The target is an NAD(P)-dependent oxidoreductase of the short-chain dehydrogenase/reductase (SDR) family, from a bacterium of the Terrabacteria group. The site combines a helix near the C-terminus with residues near the N-terminus.

Target sequence: MEDEWEVWAIGRHAERFAPGVQWAHTVRDVADEAQMAQAAQSLATHLQTLGDRQVDALVYAVGDITAQKVTEMPLEVWRRILDANLTGAYVATRAFSPLFSPEPHLFYIGAISEKLILPGLSAYATAKAGLEVFAQALAKEQPRWKITVVRPGAVATRFWERVPFRMPPKALQPEDVALRVLEAYYNEQKGALDIIPE

The binder is a nanobody of 120 residues, with this starting sequence: QVQLQESGGGLVQPGGSLRLSCTASESTFRIVFMGWYRQISGKERELVARILWRTGSTDYSDSVKGRFTITRDNTKNTVYLQMNSLKRGDTAVYYCNALILIDFNVQDIWGQGTQVTVSS

Co-folded model of the target and the binder:
């Protein structure tokens, strides 16, 4: 059977998405409820053209980071980090939930938050730990939903350009994380999914 | 581009055995899983067995549990289906299936199909 994946993407730079993406929408602030509602309505319209298709999986992979000590970090930076890594997950879930199939699989890309308790990372670590708690509470609200918090180790992304740390030599590639998400989807694996470099 | 090479079907008596094999043609992709579906005449394709490539974890339909065994050879991108205690109801075209990841492009790949006939 042709269980072909259709990928629909949202991000700050919709023009940079990979060629296999069939629908894209630009959102500048994932914590902006109005922008996310507009994106959800646009997707709803698109799904109607496909015969009222539903969303079988959501992957929330938005993140943001600035390394600054608590005594030096402006409140606006603190809020921006929490918004990208935590608030946006709530906003996206709420905005897109009317489009979900009855037993959707939600993937929240977190981090191994207990290993991020480091100088300068208070906002980031707090948000990623909060994402884990948010996901657990949501799973209790929606027992038919499959909910996975993906906790990768270091990933080879532009993250390292924004922190005073060096990327480890064994960093994961983004494709490694994608593979594990696909595996978890087909296995219906719920809960924490820790991804450590081999 | 990626193609699946199937082999091993044929005619067998009830209670007999067959082994199917399926090989993916290239090695520049990541395999999520490989396995088989079958199509019994007049019916839709149904899952028979699937193996998760990284871990070797398996999933079988209830109709074949205990009789069929799926295994893999990671070095050859090959999956095998050992079919024992075959019944007339197992007569079908068996299609190899693979889900692969190239960069972020997910591809669902199907073989051409292999006839398995169980008859006296």
């Amino acid at each position: 059977m042709e269980d072909e994946w259709e990928v629909w993407a949202i991000g700050r730079h919709a023009e940079r998405f990979a060629p296999g993406v069939q629908w894209a929408h630009t959102v500048r602030d994932v914590a902006d409820e109005a922008q996310m509602a507009q994106a959800a309505q646009s997707l709803a319209t698109h799904l109607q053209t496909l015969g009222d298709r539903q969303v079988d999986a959501l992957v929330y992979a938005v993140g943001d980071i600035t390394a600054q000590k608590v005594t030096e970090m402006p409140l606006e930076v603190w809020r921006r980090i929490l918004d990208a890594n935590l608030t946006g997950a709530y906003v996206a879930t709420r905005a897109f939930s009317p489009l979900f199939s009855p037993e959707p699989h939600l993937f929240y890309i977190g981090a191994i938050s207990e290993k991020l308790i480091l100088p300068g990372l208070s906002a980031y670590a707090t948000a990623k730990a909060g994402l884990e708690v948010f996901a657990q509470a949501l799973a209790k609200e929606q027992p038919r939903w499959k909910i996975t918090v993906v906790r990768p180790g270091a990933v080879a992304t532009r993250f390292w350009e924004r922190v005073p740390f060096r990327m480890p030599p064994k960093a994961l590639q983004p494709e490694d994380v994608a593979l594990r998400v696909l595996e978890a989807y087909y296995n219906e694996q719920k809960g924490a999914l820790d991804i450590i470099p081999e | 581009q990626v193609q699946l090479q199937e082999s091993g079907g044929g005619l067998v008596q009830p209670g007999g055995s067959l082994r199917l094999s399926c090989t993916a043609s290239e090695s520049t992709f990541r395999i999520v899983f490989m396995g088989w579906y079958r199509q019994i005449s007049g019916k839709e394709r149904e899952l028979v067995a699937r193996i998760l490539w990284r871990t070797g974890s398996t999933d079988y339909s209830d109709s074949v549990k205990g009789r069929f065994t799926i295994t893999r050879d990671n070095t050859k991108n090959t999956v095998y289906l050992q079919m024992n205690s075959l019944k007339r109801g197992d007569t079908a075209v068996y299609y190899c299936n693979a889900l692969i990841l190239i960069d972020f492009n997910v591809q669902d790949i199907w073989g051409q199909g292999t006839q398995v006939t169980v008859s006296s």

On the target, the helix runs from P174 to N187 and mixes hydrophobic with charged side chains. Beside it lie the acidic stretch from M1 to W5, V7 on a strand, and the loop residues A18 and G20. Numbering is sequential along each chain, with no antibody scheme applied. All structures and binding effects here are computational estimates that experiments would have to confirm.

Each mutant is made from the running best, initially the starting design, and compared with it. Replacements are always in the binder.

## Mutant 1: four CDR3 positions

L99I, L101F, F104V and D108L change the shapes of three hydrophobic side chains and remove a charge. The starting design has no reliably modelled binding position, so the old residues have no known partners. The mutant underperforms in silico. It too lacks a dependable placement, leaving no contacts to explain the result.

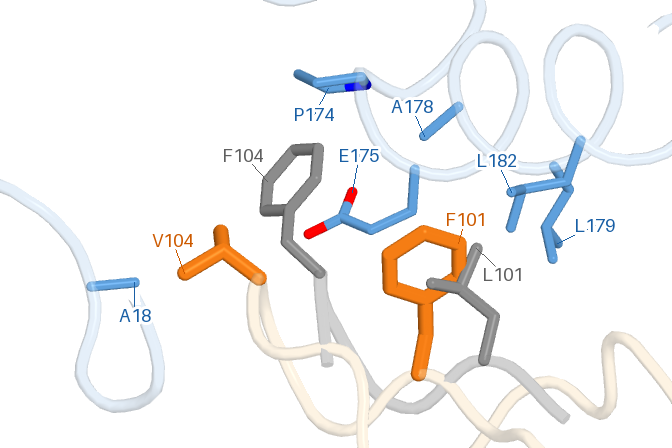
L101F and F104V near target A18, P174, E175, A178, L179 and L182, with old side chains gray, new ones orange and target residues blue. These views use one predicted model apiece and draw its polar contacts as dashes; some don't hold up in repeat predictions, and the text doesn't count them.

## Mutant 2: positions 50 and 101

R50K keeps a positive charge in CDR2, while L101G removes a CDR3 side chain. Again, neither old residue has an established partner. Predicted affinity falls. The placement remains uncertain, and the two effects cannot be separated.

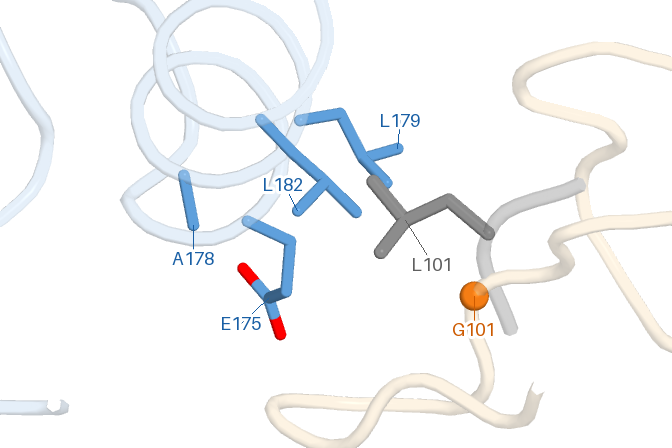
L101G near target E175, A178, L179 and L182.

## Mutant 3: position 104

F104M exchanges a rigid CDR3 ring, whose contacts are unknown, for a flexible hydrophobic chain. This replacement is computed to be favorable, and the mutant becomes the running best. The binder now takes a defined position, with M104 lying against target P174, E175 and A178. Methionine probably adapts to the start of the helix more readily than phenylalanine does.

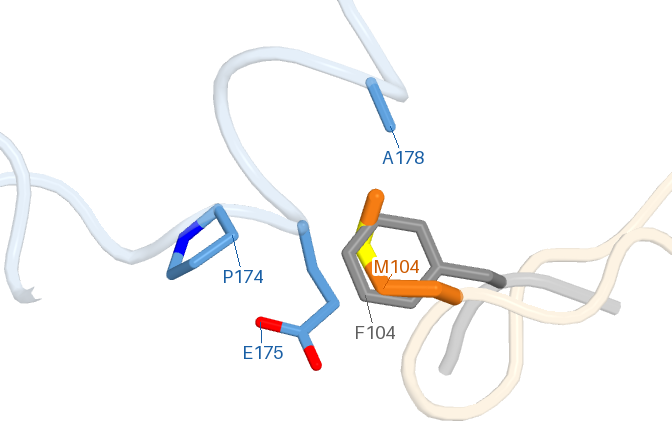
F104M with target P174, E175 and A178.

## Mutant 4: positions 55 and 103

T55I alters a CDR2 residue that only grazes target E183. D103N neutralizes a CDR3 aspartate lying near the equally negative target E175. Predicted affinity rises sharply, and both replacements are carried forward.

I55 rests against E183, N103 brushes E175, and binder L52 gains contact with target Y186. Isoleucine may cover the hydrocarbon part of the glutamate, while asparagine should relieve repulsion with little change in shape. Either or both could account for the gain.

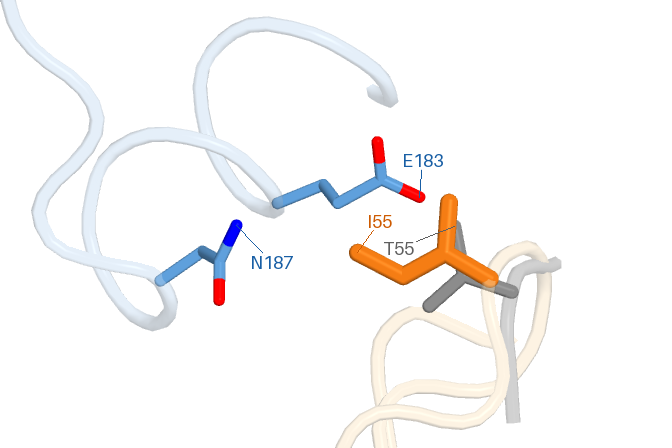
T55I with target E183 and N187.

## Mutant 5: CDR2 and CDR3

The replacements are L52Y, R54Y, N105R and D108H. Binder L52 contacts target Y186 and N187, and R54 forms a salt bridge with E183 while lying against the like-charged R180. N105 skims A18 and G20, and D108 touches E4. The combination is predicted to impair binding severely and is discarded.

The binder shifts. Y52 hydrogen-bonds to the backbone of Y186, Y54 makes a backbone hydrogen bond with E183, R105 pairs with D3, and H108 hydrogen-bonds to E4. However, the salt bridge to E183 is gone, and binder R50, L99 and L101 lose contact with target Y186, W5 and E175, respectively. The new polar bonds apparently do not compensate for the disturbed fit.

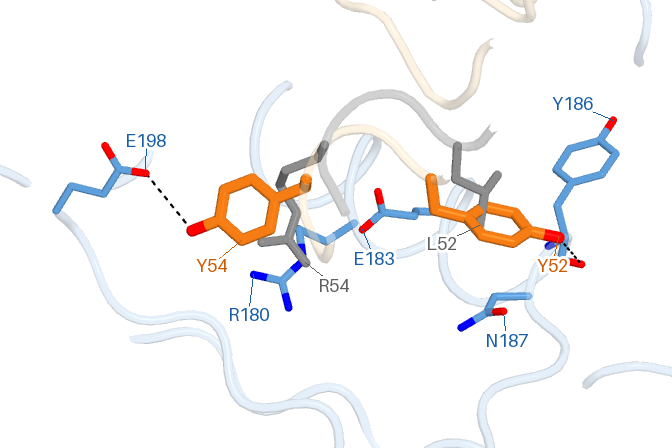
L52Y and R54Y with target R180, E183, Y186, N187 and E198.

## Mutant 6: positions 55 and 99

I55S and L99V shorten two side chains. Binder I55 lies against target E183, and L99 in CDR3 reaches both W5 and Y186. This mutant underperforms in silico by a wide margin.

S55 keeps no consistent contact, and V99 loses W5 and hardly reaches Y186. Binder L52 also loses Y186, although R50 gains a hydrogen bond to its backbone. Reduced hydrophobic contact is a plausible cause, but the share of each position is unknown.

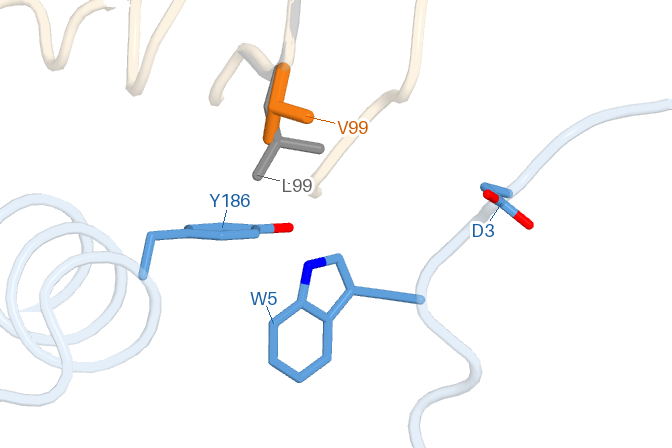
L99V with target D3, W5 and Y186.

## Mutant 7: all three CDRs

Here R30H, S57N, V106I and D108N come together. Binder R30 contacts target E175 and L179 and forms a salt bridge with D176. S57 grazes N187, V106 sits against W5 and L182, and D108 touches E4. The set is predicted to improve binding, so all four enter the running best.

H30 retains only L179. N57 hydrogen-bonds to N187, the larger I106 keeps W5 and L182, and N108 hydrogen-bonds to the backbone of D3. Elsewhere, binder R45 forms a salt bridge with target E2, N105 bonds to the backbone of G20, and W110 moves from M1 to E2. Removing a negative charge beside the acidic N-terminus may help, as may the added hydrogen bonds, but no replacement is isolated.

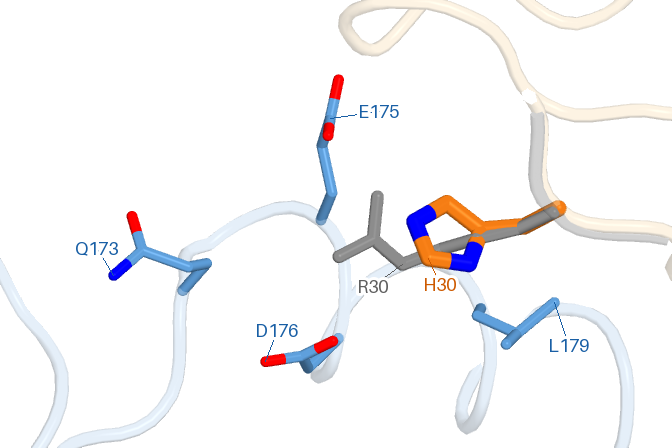
R30H with target Q173, E175, D176 and L179.

## Mutant 8: positions 33 and 102

F33H changes a CDR1 ring that rests on target Y186, and I102Q changes a CDR3 residue with no regular partner. Predicted affinity is essentially unchanged, and the running best stands. H33 keeps Y186, binder V32 also reaches it, and Q102 just brushes E175. Histidine seems able to supply a comparable flat surface.

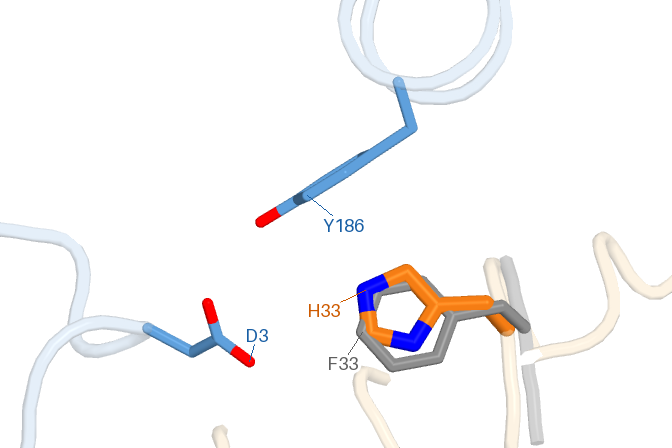
F33H with target D3 and Y186.

## Mutant 9: position 101

L101W enlarges a residue seated against target A178 and L179. The replacement is computed to be strongly unfavorable. W101 keeps those partners and adds E175 and L182, but binder M104 loses P174 and A178. The bulky ring probably crowds methionine away from the helix. A residue can gain contacts at the expense of its neighbor.

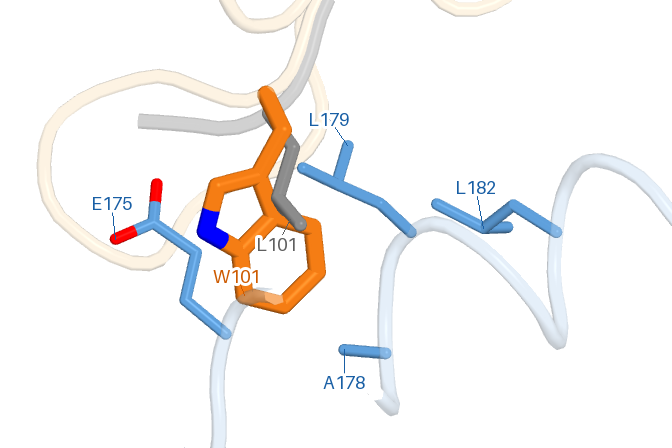
L101W with target E175, A178, L179 and L182.

## Mutant 10: positions 102 and 105

I102Q is now paired with N105I. Binder I102 has no lasting contact, whereas N105 hydrogen-bonds to the backbone of target G20. The mutant performs about as well as the running best in silico and is not adopted.

Q102 and I105 only skim E175 and G20, respectively. Among other small changes, binder R45 loses its salt bridge and M104 loses target P174. The hydrogen bond to G20 appears to contribute little.

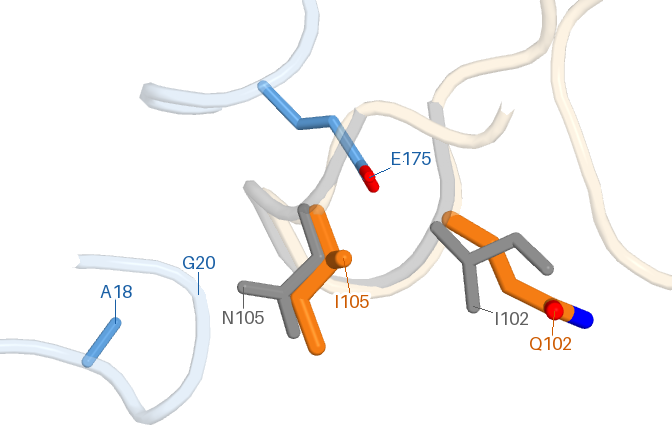
N105I and I102Q with target A18, G20 and E175.

## Mutant 11: positions 33 and 105

F33H and N105I alter the ring against target Y186 and the asparagine bonded to G20. The pair is computed to be neutral and is left behind. H33 keeps Y186 and adds a hydrogen bond to D3, while I105 cannot maintain the bond to G20. The effects may cancel, or both may be small.

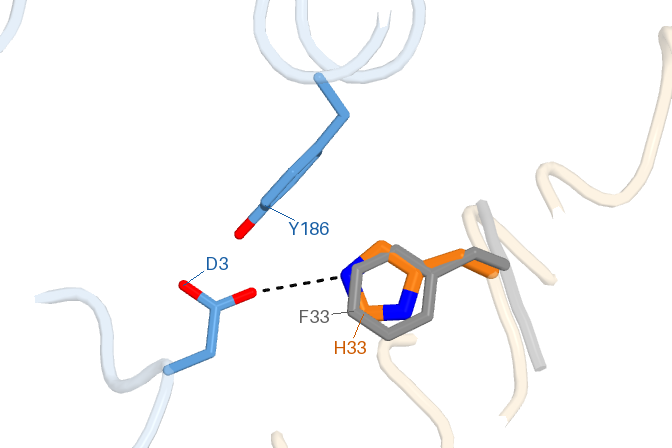
F33H with target D3 and Y186.

## Mutant 12: positions 31 and 101

I31L changes a CDR1 residue that grazes target L179, and L101H puts a polar ring in place of the leucine against A178 and L179. Predicted affinity falls steeply. The binder can no longer be placed reliably. Histidine may suit this hydrophobic patch poorly, although I31L could contribute too.

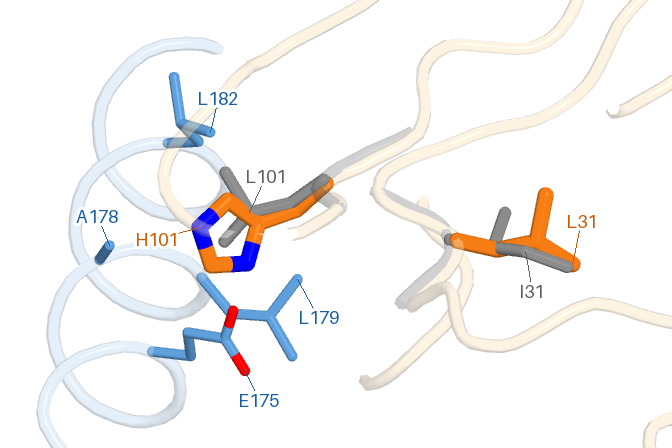
L101H and I31L overlaid on the running best's pose, with target E175, A178, L179 and L182.

## Mutant 13: position 33

F33H is tested alone at the contact with target Y186. It is predicted to leave binding much as it was, and F33 stays. H33 preserves the ring contact, but the salt bridges from binder R45 to target E2 and from R50 to D3 disappear. This suggests that neither bridge is essential.

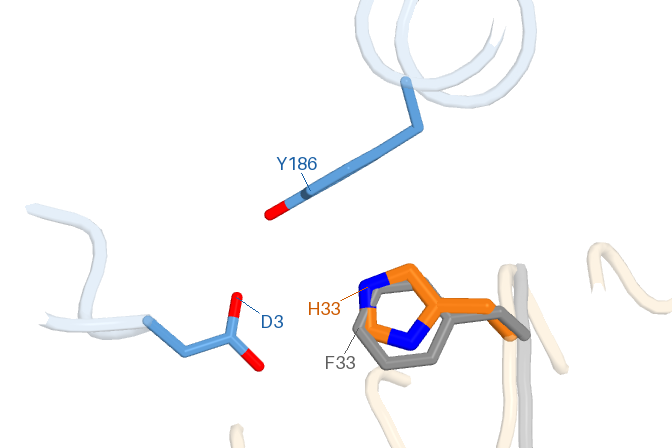
F33H with target D3 and Y186.

## Mutant 14: position 50

R50Y replaces an arginine that both pairs with target D3 and lies against Y186. This single change is predicted to impair binding greatly, and no dependable placement survives. Because mutant 13 tolerates losing the salt bridge, that loss is an incomplete explanation. A rigid tyrosine may not fit beside Y186 as the long, flexible arginine does.

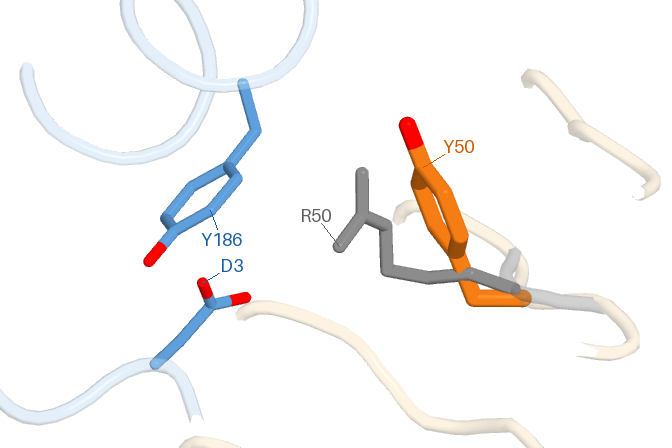
R50Y overlaid on the running best's pose, with target D3 and Y186.

## Mutant 15: positions 29 and 33

F29Y adds a hydroxyl to a CDR1 ring with no consistent target contact, while F33H again changes the ring against Y186. Predicted affinity holds about level, so neither is kept. Y29 finds no partner, and H33 retains Y186. Binder R50 again loses its bridge to target D3 at little apparent cost.

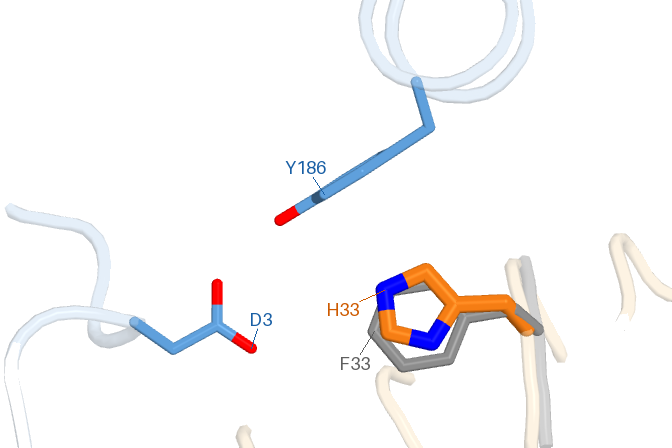
F33H with target D3 and Y186.

## Mutant 16: positions 29 and 105

F29Y is combined with N105I, pairing a position outside the interface with one that hydrogen-bonds to target G20. The mutant ties with the running best in silico and does not replace it. Y29 remains unengaged, I105 only brushes G20, and binder H30 gains target E175. Every N105I mutant gives this result, suggesting that the position is peripheral.

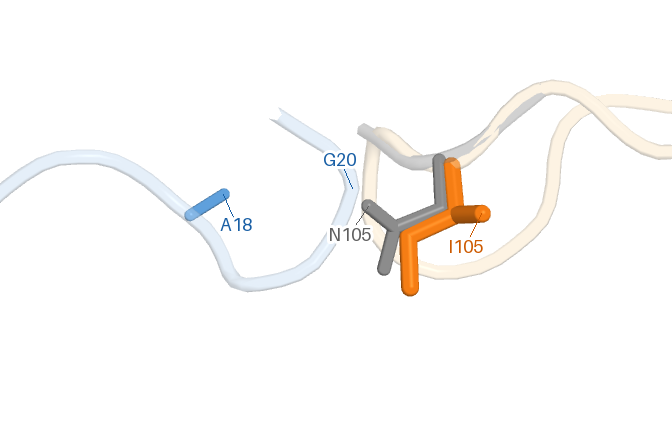
N105I with target A18 and G20.

## Mutant 17: position 29

F29Y is tested alone, at a residue with no regular target partner. The computed effect is negligible, and F29 is retained. Y29 likewise makes no lasting contact, so its hydroxyl presumably has nothing on the target to act on.

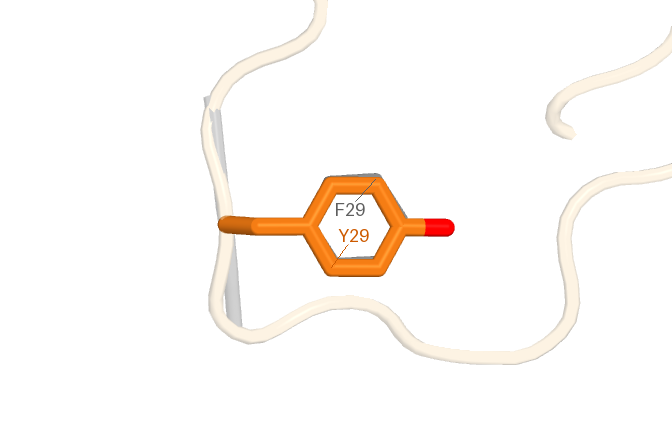
F29Y, with no target residue close enough to be drawn.

## Mutant 18: positions 33, 50, 54 and 101

The replacements are F33Y, R50D, R54L and L101I. Binder F33 and R50 contact target Y186, R50 also pairs with D3, R54 touches R180 and bridges to E183, and L101 covers A178 and L179. Together they are computed to be highly unfavorable.

The binding position becomes uncertain. D50 would bring negative charge near D3, L54 cannot form a salt bridge, and I101 branches closer to the backbone than leucine. Any of these might matter, as might the hydroxyl of Y33.

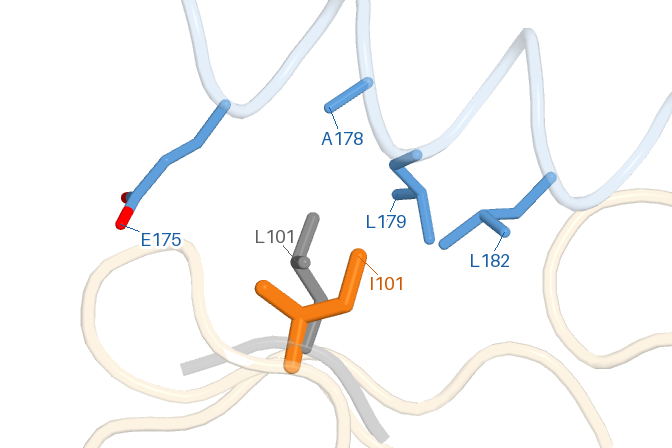
L101I overlaid on the running best's pose, with target E175, A178, L179 and L182.

## What the predictions favor

The overall best is mutant 7, which carries R30H, T55I, S57N, D103N, F104M, V106I and D108N. Its predicted binding is far stronger than that of the starting design, and its interface is modelled with confidence.

Final sequence: QVQLQESGGGLVQPGGSLRLSCTASESTFHIVFMGWYRQISGKERELVARILWRIGNTDYSDSVKGRFTITRDNTKNTVYLQMNSLKRGDTAVYYCNALILINMNIQNIWGQGTQVTVSS

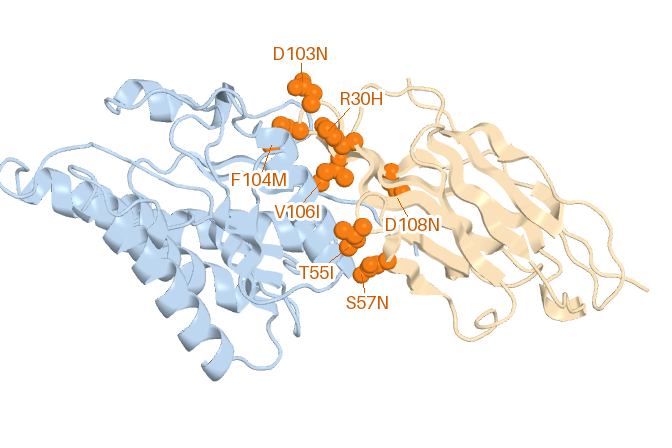
The final complex, with the target pale blue, the binder pale orange and side chains that differ from the start shown as orange spheres.

The predictions favor medium-sized hydrophobic side chains along the target helix. Binder M104 covers P174, E175 and A178, and L101 sits on A178 and L179. L99 and I106 link target W5 to Y186 and L182, respectively, while I55 lies against E183. Single replacements support methionine over phenylalanine at 104, leucine over tryptophan at 101, and arginine over tyrosine at 50. Evidence for the other interface preferences comes mainly from combined changes.

Around this core, the favored design has neutral asparagines at 103 and 108 near acidic target residues, R54 paired with E183, and N57 bonded to N187. Position 33 accepts phenylalanine or histidine against Y186, and the changes tried at 29, 102 and 105 matter little.

The predictions argue against extra bulk at 101, tyrosine at 50, and shortening 55 and 99 together. More tentatively, they discourage acidic side chains near target E175 or the N-terminus, and new polar contacts that come at the cost of the hydrophobic fit.